How does a small protein hold a surface that is greasy in one place and charged right beside it? Our target, the cellobiose-specific IIB component of the PTS system, poses that problem. Its site offers a phenylalanine on a helix, a stretch of small residues with accessible backbone, and several long, positively charged arginines.

The target sequence is: MKILVICGAGASSTFVAQRLRRAAEAAGLDWDTAAGTVQSVTESSADLILVGPHLKERAVDLREVLPMPIVVLPDDIFDDRDGRRTLALSRAVLADPRTTSEGRS

We start from this helical minibinder of 73 residues: NLYEARLKARLKAVEKMFIDYAMENFGDKLSKKTIKRLAKIFIKNLGDEALELSDDEIEQLIRAFIEHYIASQ

Backbone model:
């Protein structure tokens, strides 16, 4: 399972990805999470793309050209210090790929 | 209080780790001024996790952070 996080400003993507990986490991999941850029997502084979709340319009564009689910993270995602909320969103979307909102499934 | 003092000391140590690591491994790509600015951003985002992560885990996160910054330029 490969998950790419794109949060705009760059710095936040690394922390969201790290927090998600720790939460996944605690849940017994072997997920490969990484911070990415718009360029790297078009060159990637990721299974899920998480997009920061400031990139909602970019997410619309990406969904038109990419086959995997793309989820817009909520405005307060950086308050999710243990990554459990991001994990829950990711699992919900992977269970039902038609769920692509910034909120819950 | 003791928690806040411990956190402040750890974050200061992590800030030094960031600068030392970046100067050693990315000094040819990033100015010292930029490295110090990124260190401040890094510890702001790290927060309380500084008390939960080992030095090795923090170093790996520092590397990932800087590599992502450079790739985003």
């Amino acid at each position: 399972m490969k998950i790419l996080v794109i949060c705009g400003a760059g710095a936040s993507s690394t922390f969201v990805a790290q927090r998600l990986r720790r939460a996944a490991e605690a849940a017994g999941l072997d997920w490969d999470t990484a911070a990415g850029t718009v360029q790297s997502v078009t060159e990637s084979s990721a299974d899920l793309i998480l997009v920061g709340p400031h990139l909602k319009e970019r997410a619309v564009d990406l969904r038109e050209v990419l086959p995997m689910p793309i989820v817009v993270l909520p405005d307060d995602i950086f308050d999710d210090r243990d990554g459990r909320r991001t994990l829950a969103l990711s699992r919900a979307v992977l269970a039902d790929p038609r769920t692509t909102s910034e909120g819950r499934s | 209080n003791l928690y806040e003092a411990r956190l402040k000391a750890r974050l200061k140590a992590v800030e030094k780790m960031f600068i030392d690591y970046a100067m050693e491994n990315f000094g040819d790509k990033l100015s010292k001024k930029t490295i110090k600015r990124l260190a401040k951003i890094f510890i702001k985002n790290l927060g309380d996790e500084a008390l939960e992560l080992s030095d090795d885990e923090i170093e790996q996160l520092i590397r990932a952070f800087i590599e992502h910054y450079i790739a985003s330029q």

Every structure and outcome here is computed, and none has been measured. A script chooses the substitutions and applies them to the parent sequence, meaning the best design so far. Substitutions always refer to the binder.

## Design 1: E49D, L61S

Binder Glu49 forms salt bridges with target Arg19 and Arg22, while Leu61 rests against target Phe15 and Gln18. With E49D and L61S, predicted affinity decreases sharply, and no reliable binding mode emerges. Aspartate keeps the charge with less reach, and serine gives up hydrophobic surface, so either could be responsible.

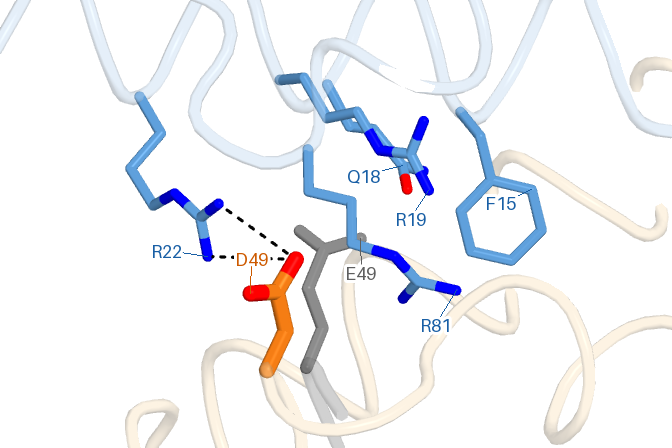
E49D near target Arg19 and Arg22, with the old side chain gray, the new one orange and target residues blue. The close-ups each come from a single predicted structure, whose polar contacts are dashed; some don't hold up in repeat predictions, and the text doesn't count them.

## Design 2: F42I, L46W

F42I and L46W change helix 2 residues that touch target Phe15; the Leu46 backbone also hydrogen-bonds to target Arg81. The design ranks far lower and cannot be placed with confidence. Isoleucine may cover the target ring poorly, or tryptophan may crowd it.

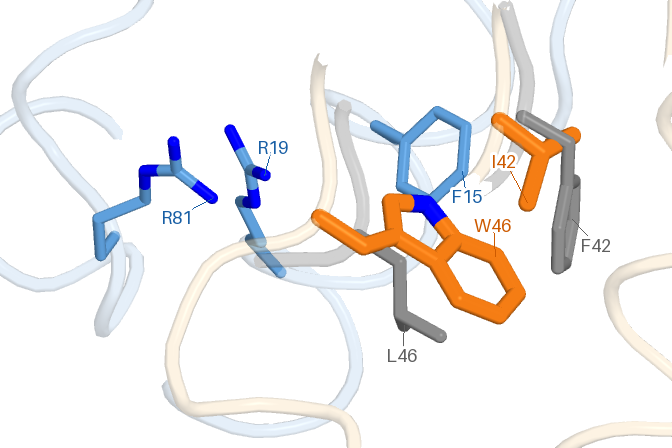
L46W and F42I, overlaid on the parent pose, near target Phe15, Arg19 and Arg81.

## Design 3: D48W, E52T, L53Q

Binder Asp48 grazes target Arg81, Glu52 pairs with target Arg22, and Leu53 leans on that same arginine. Together, D48W, E52T and L53Q are computed to be unfavorable. The docking becomes uncertain, perhaps because two negative charges disappear beside a positive patch.

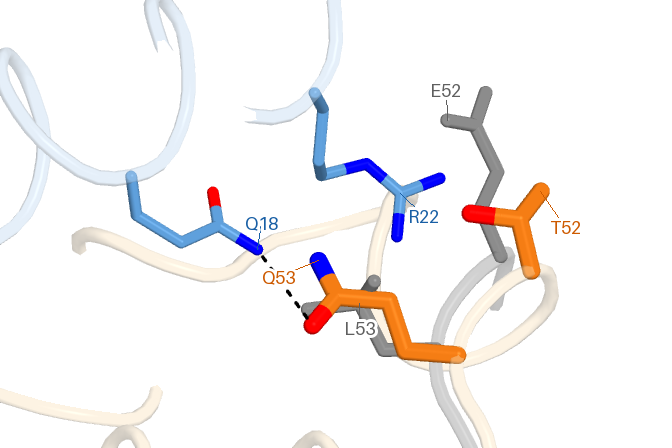
L53Q and E52T beside target Gln18 and Arg22.

## Design 4: F42W, E49Q, F65T

Next come F42W, E49Q and F65T. Both binder phenylalanines touch target Phe15, Phe65 also covers target Ala11 and Thr14, and Glu49 pairs with target Arg19 and Arg22. Predicted affinity decreases.

Trp42 still meets target Phe15, Gln49 hydrogen-bonds to target Arg19 and the Arg81 backbone, and Thr65 hydrogen-bonds to target Thr14. Nearby salt bridges rearrange too. The new polar contacts probably fail to repay the lost charge and aromatic packing.

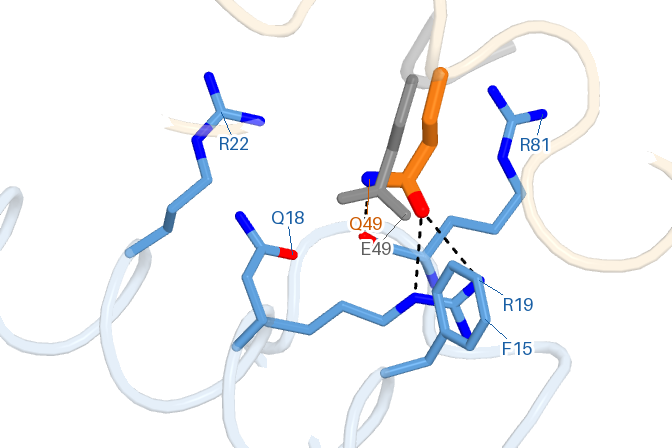
E49Q among target Arg19, Arg22 and Arg81.

## Design 5: L46M, E52D, L61Y

Still working from the starting sequence, we have L46M, E52D and L61Y. Both leucines contact target Phe15, Leu61 also meets target Gln18, and Glu52 pairs with target Arg22. This combination is expected to enhance affinity greatly, and it becomes the parent sequence.

Tyr61 now spans target Phe15, Gln18 and Arg22, while Met46 stays against Phe15. The acids change partners: binder Asp52 and Asp48 pair with target Arg81, and binder Glu57 takes over target Arg22 from Glu49. Backbone hydrogen bonds from binder positions 45 and 46 are lost. A broad tyrosine ring plausibly suits the flat groups of glutamine and arginine, although we cannot separate the three substitutions.

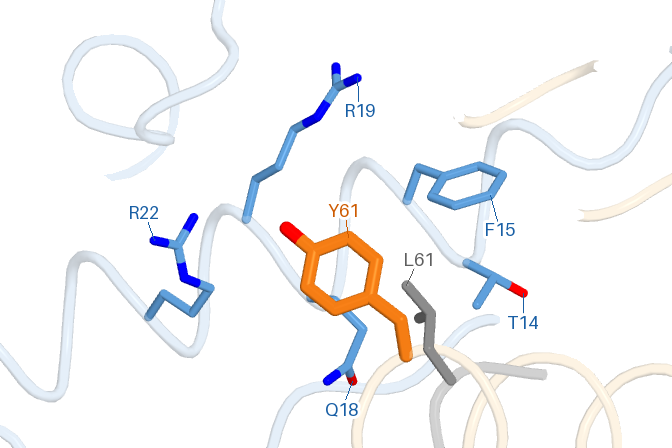
L61Y with target Phe15, Gln18 and Arg22.

## Design 6: Y61E, S72T

Y61E replaces the ring lying across target Phe15, Gln18 and Arg22, and S72T alters a serine that only brushes target Thr37. The pair is computed to be strongly unfavorable, with no dependable complex. Even with arginines nearby, an acid is probably a poor exchange for aromatic packing.

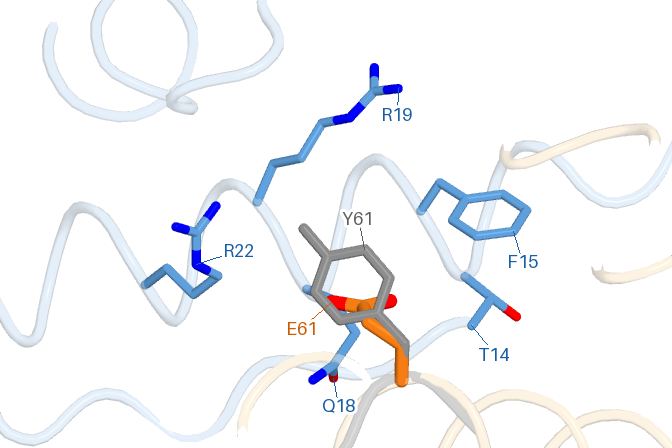
Y61E, overlaid on the parent pose, near target Phe15, Gln18 and Arg22.

## Design 7: D48L, D52F

Binder Asp48 and Asp52 both form salt bridges with target Arg81. What happens when D48L and D52F make them hydrophobic? Predicted affinity decreases steeply, and the binder finds no convincing position. That suggests this arginine needs a negative partner, without telling us which acid matters more.

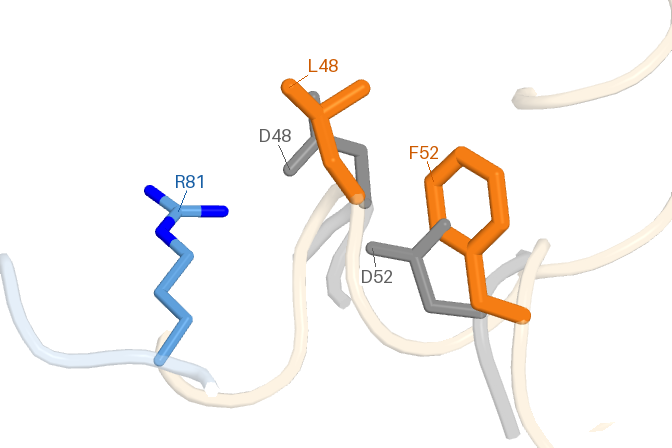
D48L and D52F beside target Arg81.

## Design 8: D52E, F65Q, H68R

Binder Asp52 pairs with target Arg81, Phe65 covers target Ala11 and Thr14, and His68 lies on target Ala35 and Gly36. With D52E, F65Q and H68R, the design ranks far lower, and its contacts cannot be read reliably. Flexible polar chains may cover these small residues less well than rings do, and Arg68 adds positive charge facing an already positive site.

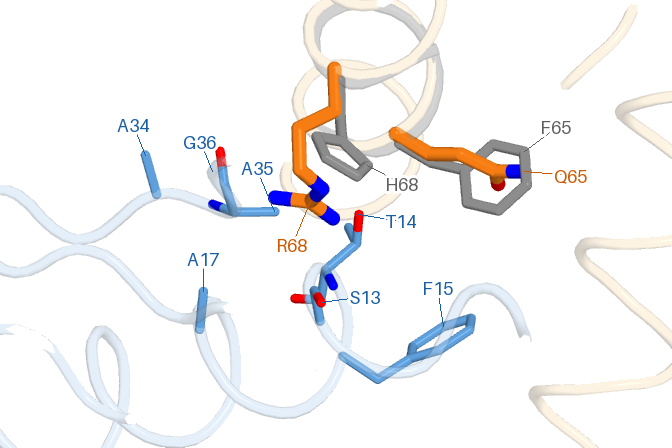
H68R and F65Q, overlaid on the parent pose, near target Thr14, Phe15, Ala35 and Gly36.

## Design 9: E49Q, L53S, A64Q

E49Q neutralizes the partner of target Arg19, L53S shortens a residue skimming target Arg22, and A64Q enlarges one tucked against target Gln18. The set is expected to reduce affinity substantially. Without a trustworthy pose, lost charge and crowding both remain possible explanations.

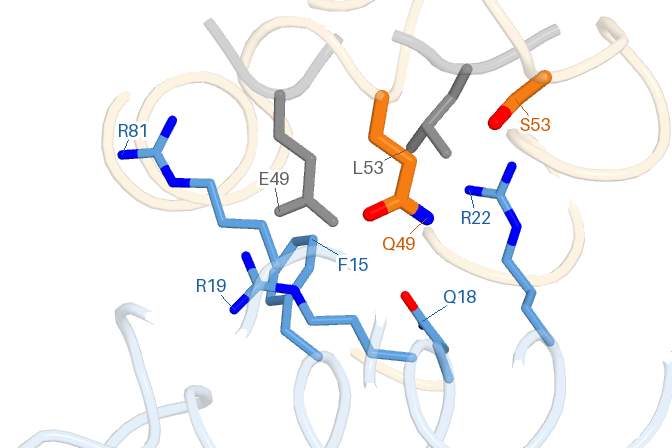
E49Q and L53S near target Arg19, Arg22 and Arg81.

## Design 10: M46F, A64Y

Binder Met46 touches target Phe15, and Ala64 touches target Gln18. Placing rings at both, through M46F and A64Y, is computed to be highly unfavorable. No clear binding geometry results, possibly because there is too little room for the added bulk.

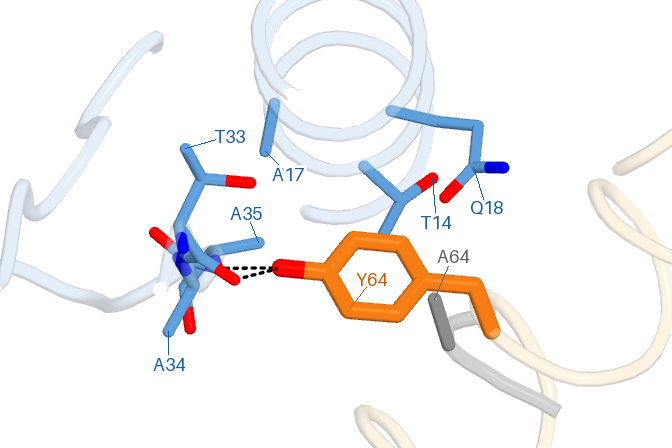
A64Y near target Thr14, Ala17 and Gln18.

## Design 11: F42M, F65L, S72N

Here the substitutions are F42M, F65L and S72N. In the parent sequence, Phe42 meets target Phe15, Phe65 covers target Ala11 and Thr14, and Ser72 grazes target Thr37. Predicted affinity decreases markedly.

Met42 and Asn72 keep similar contacts, but Leu65 hardly reaches the target surface. Looser packing at 65 is a likely contributor, suggesting that hydrophobicity without enough size falls short there.

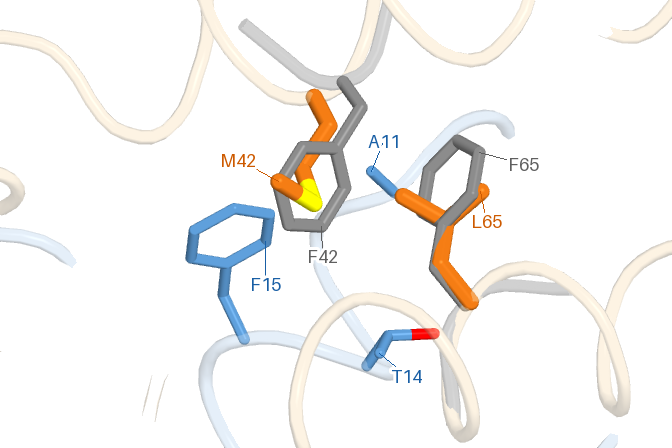
F65L and F42M with target Ala11, Thr14 and Phe15.

## Design 12: M46I, A64Y, S72H

M46I, A64Y and S72H change the residues next to target Phe15, Gln18 and, more distantly, Thr37. This design ranks far lower, and its placement is unresolved. Tyrosine at 64 is again a suspect, though branched isoleucine could also fit poorly.

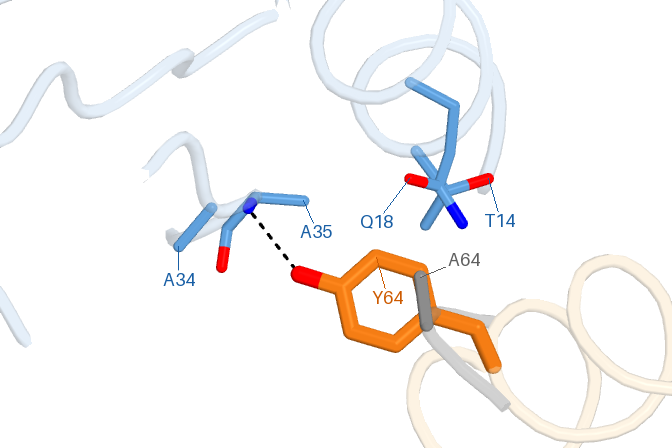
A64Y with target Thr14, Gln18, Ala34 and Ala35.

## Design 13: F42H, D48P, Y61Q

Binder Phe42 and Tyr61 both contact target Phe15, and Asp48 pairs with target Arg81. Introducing F42H, D48P and Y61Q is expected to reduce affinity greatly.

The binder shifts. His42 still touches target Phe15, but Gln61 engages only target Gln18, through packing and a hydrogen bond. Neither Pro48 nor Asp52 forms a salt bridge with target Arg81. Reduced aromatic coverage and lost ion pairs probably both count, and proline may disturb helix 3.

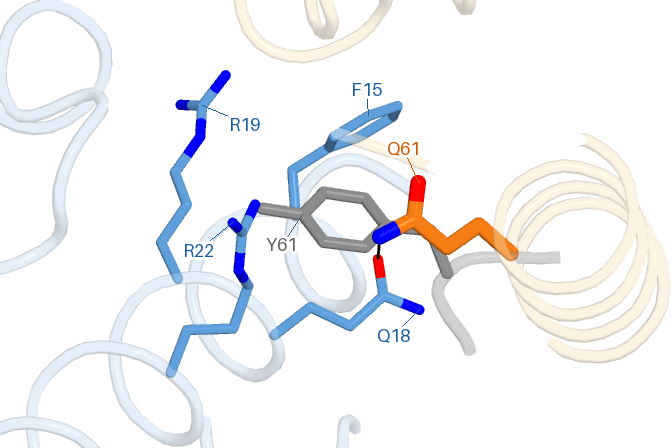
Y61Q near target Phe15, Gln18 and Arg22.

## Design 14: M46L, A64Y

M46L restores the original leucine beside target Phe15, while A64Y replaces the methyl group against target Gln18. Predicted affinity decreases sharply, with no credible pose. Tyr64 has now fared badly with three different residues at 46, which points to crowding at 64, although it is never tested alone.

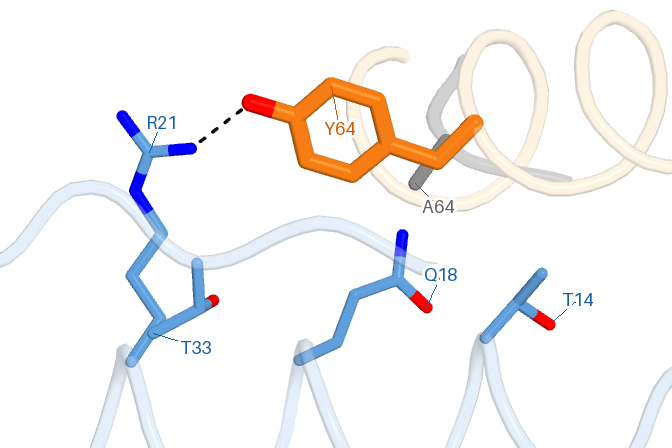
A64Y beside target Thr14, Gln18, Arg21 and Thr33.

## Design 15: N45Y, F65Y

Binder Asn45 sits against target Ala11 and Phe15, and Phe65 against target Ala11 and Thr14. N45Y and F65Y together are computed to be favorable, and both enter the parent sequence.

Tyr45 keeps the old contacts and extends to target Ser12 and Phe78, while Tyr65 adds target Gly10. Tyrosine's ring and hydroxyl plausibly suit this mixture of nonpolar surface and exposed backbone. Either substitution, or both, could supply the gain.

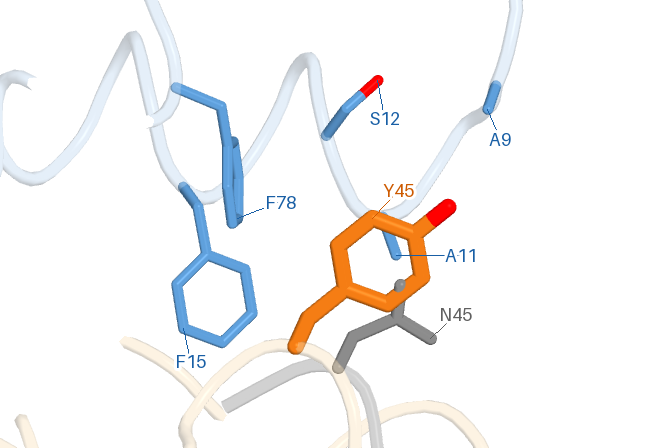
N45Y among target Ala11, Ser12, Phe15 and Phe78.

## Design 16: K8R, K33S, Y61W

K8R and K33S alter lysines with no lasting target contact, and Y61W enlarges the ring on target Phe15, Gln18 and Arg22. The design ranks lower.

Trp61 touches the same residues, and the salt bridge to target Arg81 passes from binder Asp52 to Glu49. These contacts do not explain the drop, which could also involve the lysine substitutions.

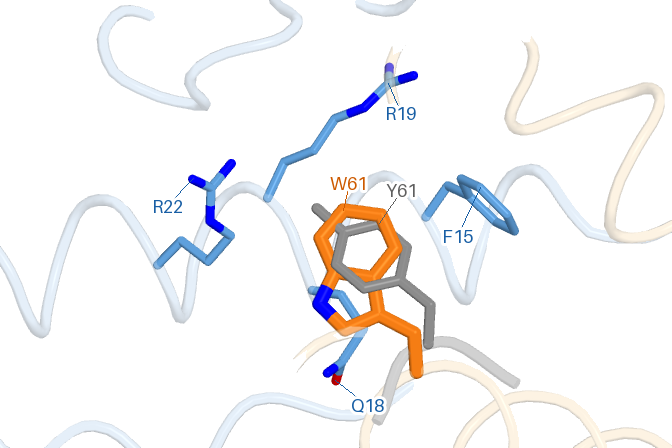
Y61W against target Phe15, Gln18 and Arg22.

## Design 17: Y61H, S72N

Y61H puts a smaller ring on target Phe15, Gln18 and Arg22, and S72N changes the glancing contact with target Thr37. The pair is expected to reduce affinity considerably.

His61 gains a hydrogen bond to target Thr14 but no longer reaches target Arg22, while Asn72 stays peripheral. Binder Glu49 picks up Arg22, yet it and Asp52 lose contacts with target Arg81. Histidine may be too short and polar to stand in for tyrosine.

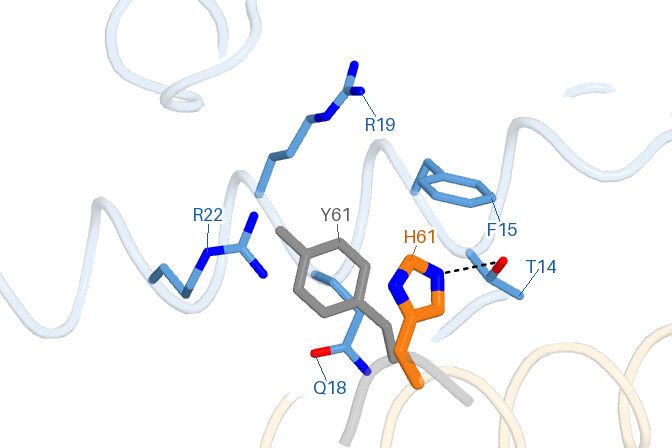
Y61H with target Thr14, Phe15, Gln18 and Arg22.

## Design 18: L51F, H68F

Binder Leu51 makes no persistent target contact, and His68 rests on target Ala35 and Gly36. With L51F and H68F, predicted affinity increases, and this becomes the parent sequence.

Phe68 covers the same patch and Phe51 stays out of the interface, so the contacts alone give no explanation. A nonpolar ring may be easier to bury against alanine and glycine, or Phe51 may help the binder's own packing.

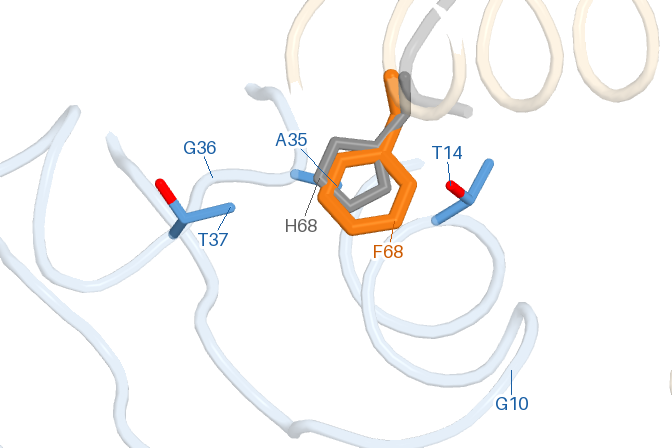
H68F near target Ala35 and Gly36.

## Design 19: D52S, L53E

In this parent sequence, Asp52 only skims target Arg22 and Arg81, while Leu53 lies against Arg22. The combination of D52S and L53E is computed to be unfavorable.

Glu53 forms a salt bridge with target Arg22, Ser52 loses touch with the target, and binder Ile41 meets target Gly10. The new ion pair may not compensate for losing leucine's packing and the charge at 52.

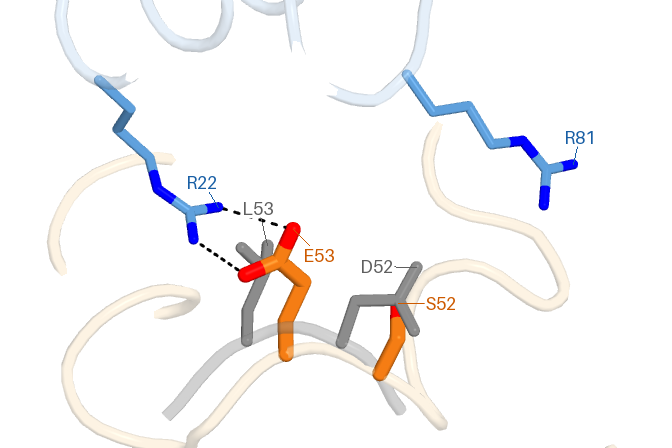
L53E and D52S beside target Arg22 and Arg81.

## What the target asks of a binder

The best sequence overall is design 18, which ranks far higher than the start and has a confidently predicted interface. It carries N45Y, L46M, L51F, E52D, L61Y, F65Y and H68F.

Its sequence is: NLYEARLKARLKAVEKMFIDYAMENFGDKLSKKTIKRLAKIFIKYMGDEAFDLSDDEIEQYIRAYIEFYIASQ

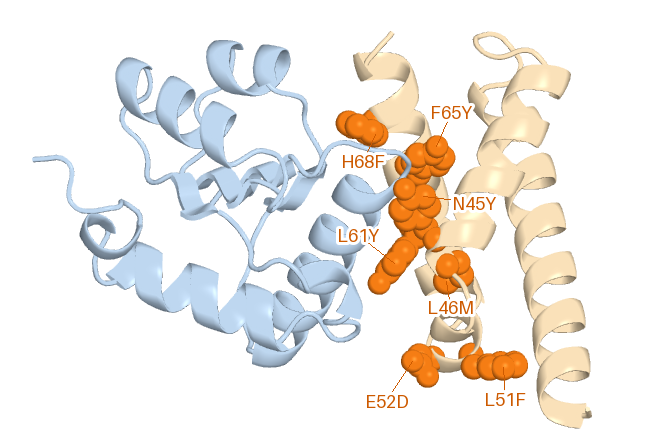
The final complex, with the target pale blue, the binder pale orange and side chains that differ from the start shown as orange spheres.

The predictions favor a largely aromatic enclosure for target Phe15, built from binder Phe42, Tyr45, Met46 and Tyr61. Tyrosine appears to offer useful reach: Tyr61 extends to target Gln18 and Arg22, while Tyr45 meets target Phe78 and, in the final model, hydrogen-bonds to the backbone of target Ala9. Rings are also favored over the small residues, with binder Tyr65 on target Ala11 and Thr14, and binder Phe68 on target Ala35 and Gly36.

Around that center, the predictions favor acids. Binder Asp48, Glu49 and Glu57 pair with target Arg81, Arg19 and Arg22, respectively, and binder Leu53 adds nonpolar contact with Arg22.

Because the substitutions come in groups, these preferences are inferences. They argue against stripping acids from the rim, trading the rings at 61 and 65 for smaller side chains, or adding bulk at 64, where alanine fits against target Gln18.